# Recognizing the sheet and N-terminal segment of a small zinc finger protein

The site on this small CPxCG-related zinc finger protein from Natrialbaceae posed two chemical problems. Its β-sheet offered nonpolar side chains beside an acidic one, so a binder had to cover the former while accommodating the charge. Its N-terminal segment was mostly polar, with exposed backbone groups that needed hydrogen-bond partners.

Target sequence: MKVGQHEVQEQHYTVLECPACETERKAYHLGTASDGRVGWVCGVCTAEILEDPETGELQRASEVSDSE

Starting sequence of the 94-residue minibinder: GSRRRFLIFAGPDPDEARVYTIDVSREELERRAENPKVVEDENGNLYLRLGNYLLPIARAKGRVVVPYSKAYRYVEYRGVKYALLIKERLFPLQ

Structure prediction before any mutation:
């Protein structure tokens, strides 16, 4: 019998070209950002990745959020 | 403390890692992750145990390769190291 873990959820993955690794990696689904982009995390380098759902274009979330 | 969303990466290598989200306070997560262990059930399934959480993980298929990024820690089971990485802070999601 497994211990109850209602607050824990396994993430599904897709294969995409991680913009940080510059090669195909498993990336795990995180959800949707407020602007509609789909969020993923690279299973190898843990970069957070945003996917444009209309074009499929990928960018690192750090390229968007950390400027002063 | 307030509840936050954490990512837990666990497995023998990046190609066999599994990723879990957990919504919990940082204090509770730290308590649960204080003494992580790999455990095995009667059917040969492996789990990373974090307090009362049991997170399924893949069995190592041979020599363990160090993950591309640094692991938070390694958990040894029968001579094999399994990587555990806990990543706080996700970009805003819904």
């Amino acid at each position: 019998m497994k211990v109850g873990q209602h607050e824990v959820q396994e993430q599904h993955y897709t294969v995409l070209e991680c913009p940080a690794c510059e090669t195909e990696r498993k990336a795990y689904h995180l959800g949707t950002a407020s602007d509609g982009r789909v969020g993923w995390v690279c299973g190898v380098c843990t970069a957070e990745i945003l996917e444009d759902p209309e074009t499929g274009e990928l960018q690192r979330a750090s390229e968007v959020s950390d400027s002063e | 403390g307030s509840r936050r969303r954490f990512l837990i990466f666990a497995g023998p290598d990046p190609d066999e890692a599994r990723v879990y989200t957990i919504d919990v306070s940082r204090e509770e997560l730290e308590r649960r992750a204080e003494n992580p262990k790999v455990v095995e059930d009667e059917n040969g399934n492996l789990y990373l145990r974090l307090g009362n959480y049991l997170l399924p993980i893949a069995r190592a298929k041979g020599r363990v390769v160090v993950p591309y990024s640094k692991a938070y820690r390694y958990v040894e089971y029968r001579g094999v190291k399994y990587a555990l990485l806990i990543k706080e802070r996700l970009f805003p999601l819904q």

All structures and binding outcomes here came from computational prediction, and none was measured experimentally. Each trial altered the parent, meaning the best design up to that point. Substitutions always refer to the binder.

## The sheet face and the paired strand

Trial 1 made the substitution R89V in the binder's seventh strand, where arginine had only grazed target E48. Predicted affinity increased, and this design became the parent. Valine lay lightly against target L30 and E48, while binder R18 gained a salt bridge to target E10. A compact, strand-favoring side chain probably suited this partly nonpolar spot better than a long, charged one.

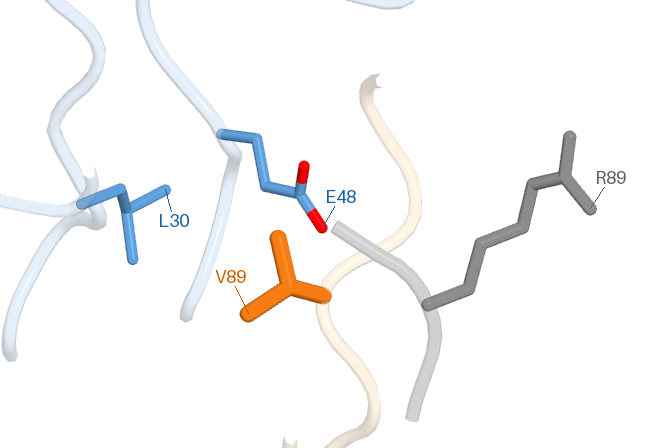
R89V near target L30 and E48, with the old side chain gray, the new one orange and target residues blue. Each close-up shows one of several predicted models, with close polar atoms joined by dashes; the text follows the consensus of the predictions, so the two can differ.

In trial 2, Y20L replaced a second-strand tyrosine that packed on target V8, Q9 and E10. Predicted affinity fell sharply, and the binder could no longer be placed with confidence. Leucine may have been too small to span the stretch covered by the ring.

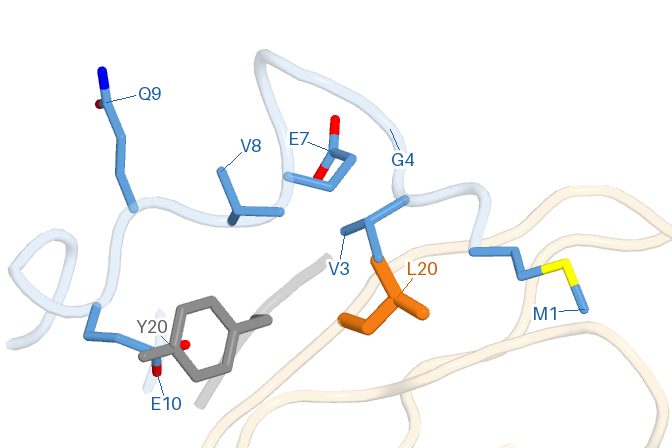
Y20L with the target's N-terminal segment, including V8, Q9 and E10.

Trial 3 introduced L7N in the first strand, where leucine rested on target L30 and V41. The result was a decrease in predicted affinity. Asparagine scarcely reached either residue, and a polar amide was probably a poor cover for two hydrocarbon side chains.

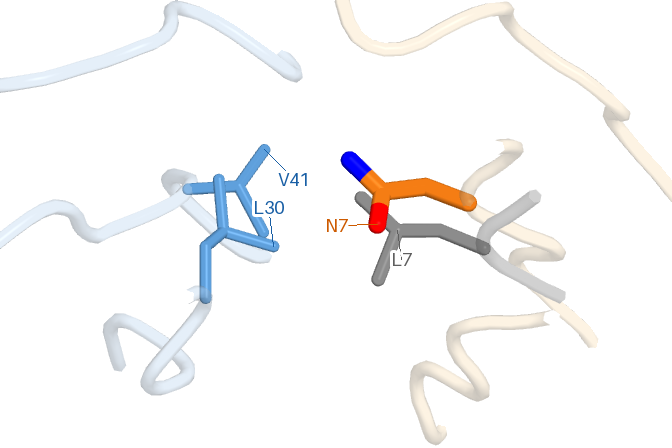
L7N beside target L30 and V41.

E88S, in trial 4, shortened a seventh-strand glutamate that had little contact with target E48. Predicted affinity decreased. Serine was just as peripheral, and binder L93 lost its packing on target T32, but the local contacts offered no clear explanation.

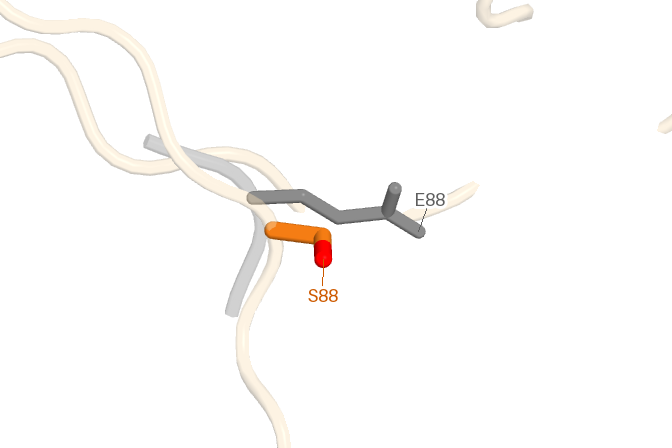
E88S, with no target residue near enough to be drawn.

Trial 5 tested Y20M at the tyrosine lying across target V8, Q9 and E10. A large decrease in predicted affinity followed, with no reliable binding pose. Since neither branched leucine nor flexible methionine could stand in, the flat ring, or perhaps its hydroxyl, appeared to matter.

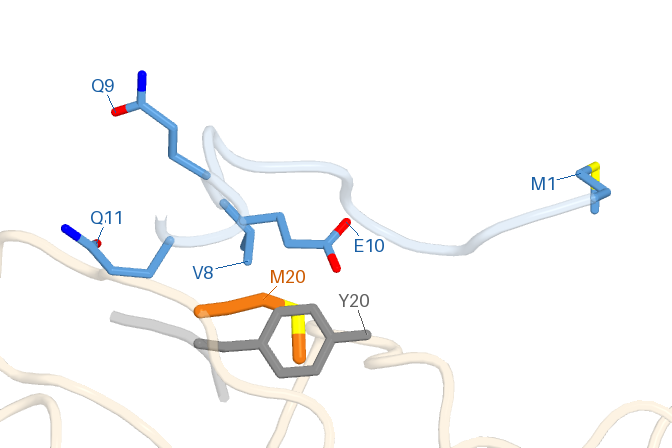
Y20M with target M1 and V8 through Q11.

In trial 6, R18N removed the second-strand arginine that formed a salt bridge with target E10. Predicted affinity went down. Short, neutral asparagine hardly touched the glutamate, suggesting that arginine's reach and charged head had been useful.

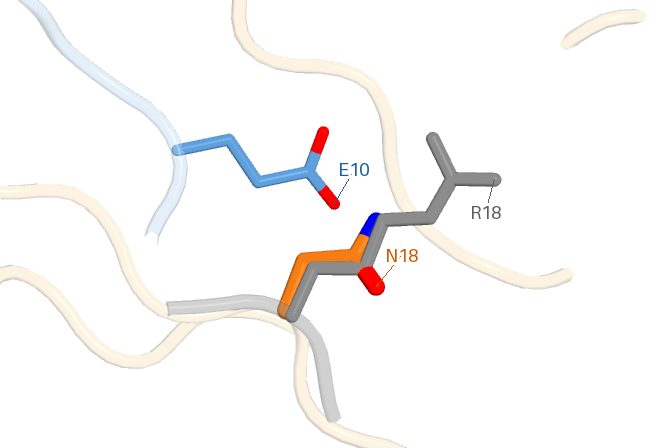
R18N near target E10.

Trial 7 combined L85Q and V89I in the seventh strand, where L85 brushed target T46 and V89 brushed target L30 and E48. Together they decreased predicted affinity substantially. Both new residues kept those marginal contacts, while binder L93 lost its packing on target T32 and A33. Added polarity at 85 or added bulk at 89 could have been responsible.

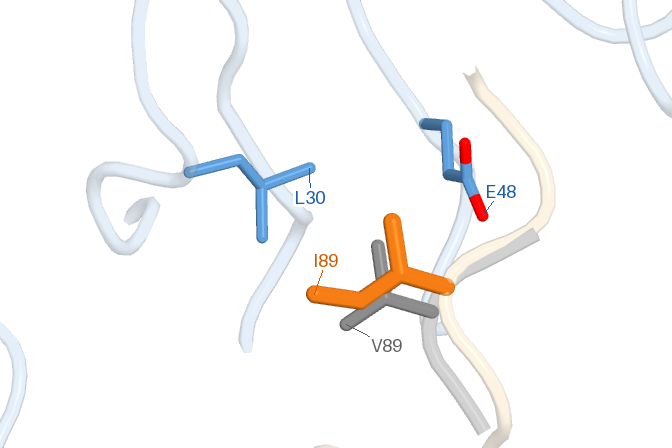
V89I, one of the two substitutions, near target L30 and E48.

Trial 8 made V19S in the second strand. The valine packed on target Y28 and shared a backbone hydrogen bond with target Q11. Predicted affinity dropped steeply, and no dependable pose emerged. Serine could in principle make the same backbone bond, so the likelier losses were valine's nonpolar surface and its preference for a strand conformation.

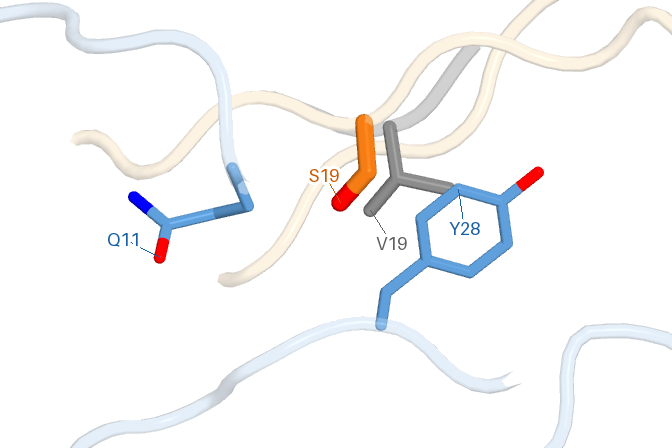
V19S with target Q11 and Y28.

## The contact at target V8

Trial 9 paired R32L, at a helix position with no consistent target contact, with L55F, at a fifth-strand leucine that only skimmed target V8. Predicted affinity rose, and both substitutions were carried forward. F55 packed on target V8 as binder I22 and Y53 lost that contact, and binder N52 and Y53 engaged target H6. L32 still had no consistent contact. The ring's greater reach was a plausible cause, although neither substitution was tested alone.

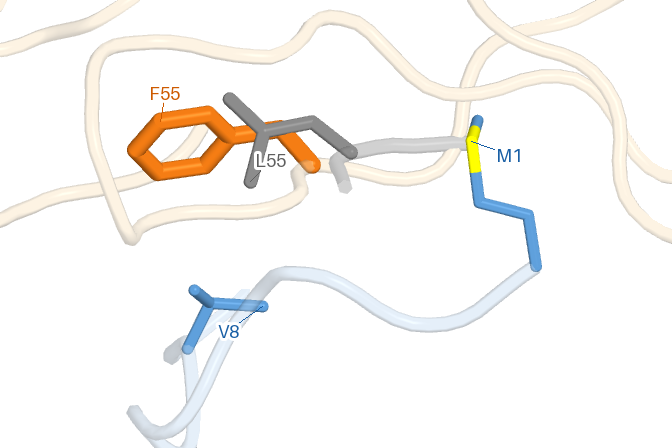
L55F, one of the two substitutions, with target M1 and V8.

## The surface around target L30 and E48

In trial 10, L7I changed the branching of the leucine on target L30 and V41. This increased predicted affinity and gave the next parent. The pose shifted, and isoleucine kept both contacts while adding target E48. Elsewhere, binder I22 regained target V8, Y47 packed on target E7, and N52 formed a backbone hydrogen bond with target H6. Isoleucine probably preserved the nonpolar cover that asparagine had lacked, with a β-branched shape better suited to a strand.

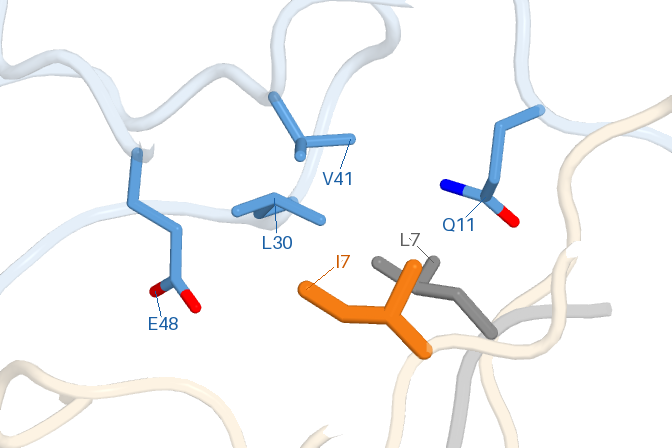
L7I with target Q11, L30, V41 and E48.

Trial 11 made R5Y in the first strand, where arginine hydrogen-bonded to the backbone of target L30. Predicted affinity decreased greatly. Tyrosine found no lasting contact, probably because its rigid ring could not bring a donor to the backbone as flexible arginine had.

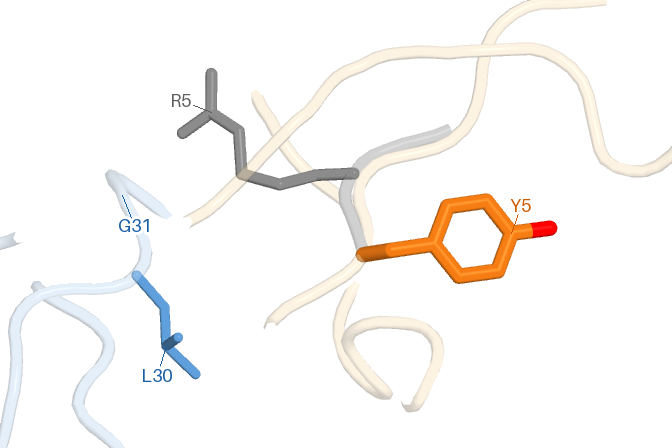
R5Y near target L30 and G31.

V89S, in trial 12, replaced a valine that by then packed on target L30. The decrease in predicted affinity was large. Serine hydrogen-bonded to target E48 but gave up L30, and binder F91 and P92 lost contacts with target A33 and S34, respectively. The new polar bond apparently did not repay the lost packing.

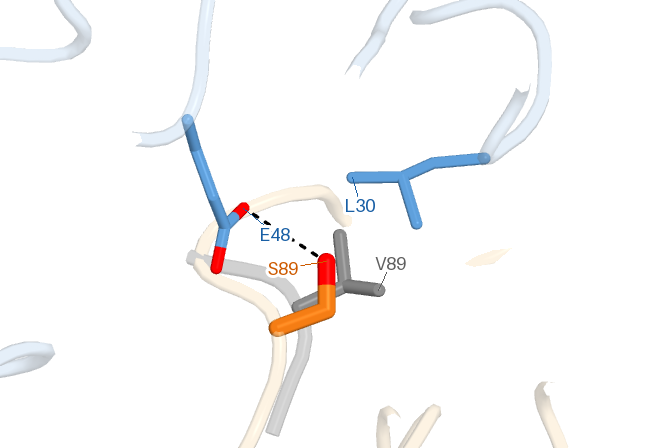
V89S with target L30 and E48.

Trial 13 joined R5Y with L93S, altering the arginine bonded to target L30 and a tail leucine that lay on target G31. Predicted affinity fell a long way. In a shifted pose, Y5 had no stable partner, S93 only brushed target T32, and binder I7 left target V41 and E48. Because R5Y alone had caused a large decrease, the effect of L93S remained unknown.

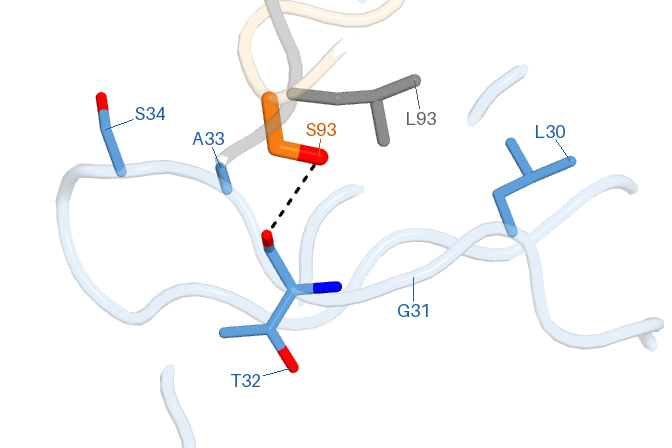
L93S, one of the two substitutions, with target L30 through S34.

In trial 14, E88D kept the charge but shortened the glutamate at the fringe of target E48. Predicted affinity decreased markedly. Aspartate also made little contact, while binder I7, I22 and Y47 lost their packing on target E48, V8 and E7, respectively. Serine and aspartate both favor strands less than glutamate does, so the cost may have arisen within the binder.

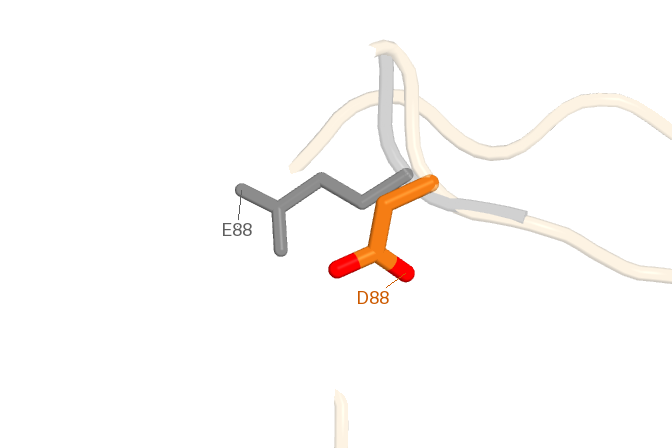
E88D, with no target residue within drawing range.

## Along the target's N-terminal segment

Trial 15 placed N52Y in a binder loop, where the asparagine shared a backbone hydrogen bond with target H6. Predicted affinity declined. Tyrosine packed on the histidine, but the backbone bond disappeared, the pose moved, and binder R5 lost its bond to target L30. Asparagine, which readily adopts turn conformations, may have held the loop in better register.

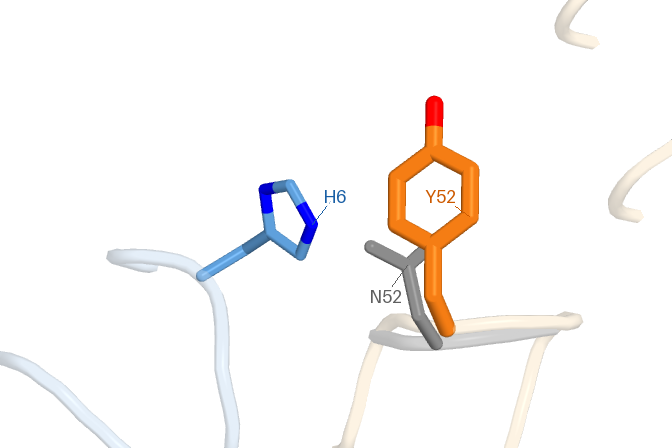
N52Y near target H6, with the old binder laid onto the new pose.

Trial 16 combined R18K and L85I, at residues that packed on target E10 and T46, respectively. Predicted affinity decreased sharply. Both contacts survived, and lysine added a salt bridge to E10, but binder I7, I22 and Y47 lost the same packing as with E88D. This trial alone could not apportion the decrease.

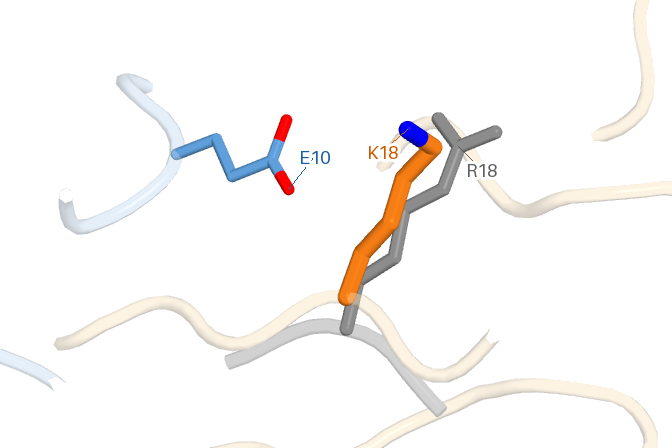
R18K, made together with L85I, beside target E10.

Trial 17 tested R18K by itself, replacing the arginine packed on target E10. It produced a large decrease in predicted affinity. The salt bridge and the three packing losses recurred, so L85I was not needed for them. Together with R18N, this suggested that arginine's broad guanidinium group supplied something that charge alone did not.

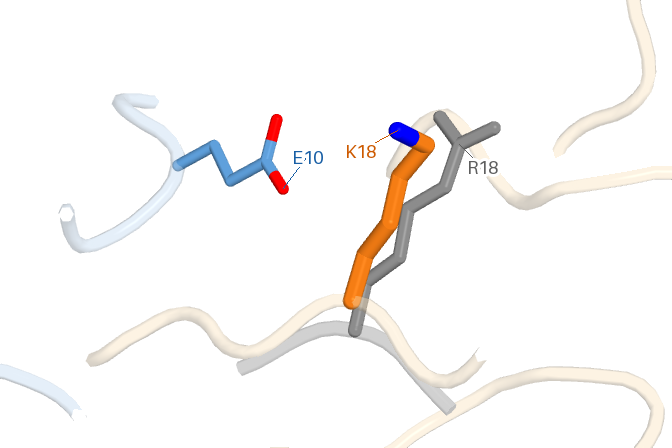
R18K alone, beside target E10.

In trial 18, L54M changed a fifth-strand leucine that packed on target Q5 and formed backbone hydrogen bonds with target H6 and V8. Predicted affinity was greatly decreased. Methionine packed on target V3 instead, and both backbone bonds were lost. The branched side chain had probably helped to align the two backbones.

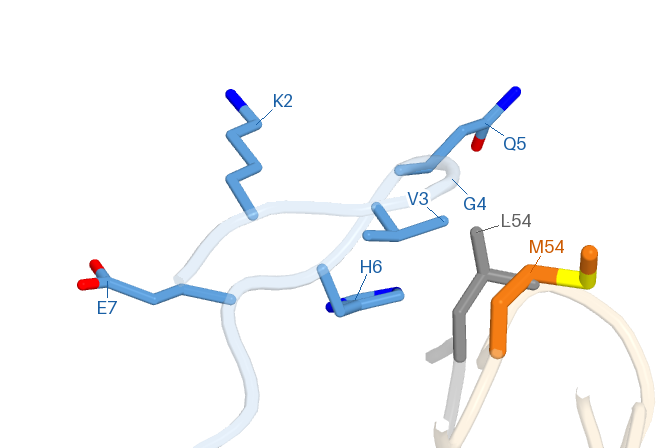
L54M with target K2 through E7.

## What the site asked of a binder

The best design came from trial 10 and carried L7I, R32L, L55F and R89V. Its predicted affinity was far higher than that of the starting design, and its interface was modelled with confidence.

Final sequence: GSRRRFIIFAGPDPDEARVYTIDVSREELERLAENPKVVEDENGNLYLRLGNYLFPIARAKGRVVVPYSKAYRYVEYRGVKYALLIKEVLFPLQ

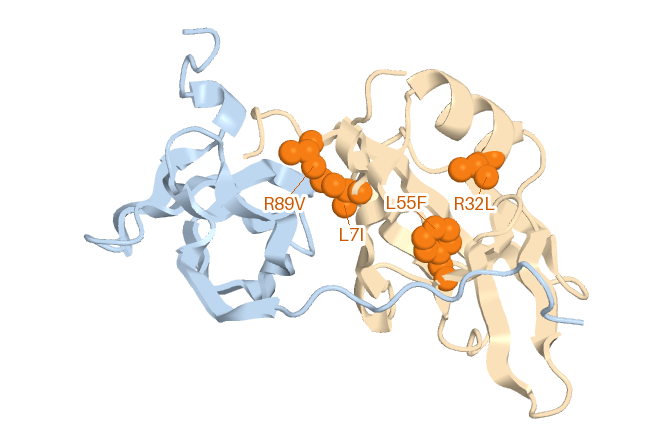
The final complex, with the target pale blue, the binder pale orange and the side chains that differ from the start as orange spheres.

On the target's sheet, the predictions favored β-branched nonpolar side chains: binder I7 over target L30 and V41, V89 against target L30, and V19 against target Y28. Small polar replacements decreased predicted affinity at all three positions. Binder R5 supplied a hydrogen bond to the target backbone, while F9, K87 and F91 added contacts that no trial tested.

Along the N-terminal segment, the predictions favored binder Y20 across target V8 through E10, arginine at 18 beside target E10, and N52 and L54 for backbone pairing. F55 on target V8 was supported only in combination with R32L.

The predictions argued against replacing the ring at 20 with an aliphatic chain, placing tyrosine at 5 or 52, or shortening E88 despite its marginal contact. They also warned against trusting chemical resemblance or a single new bond. R18K and V89S each gained a polar interaction, yet both lost packing elsewhere and greatly decreased predicted affinity.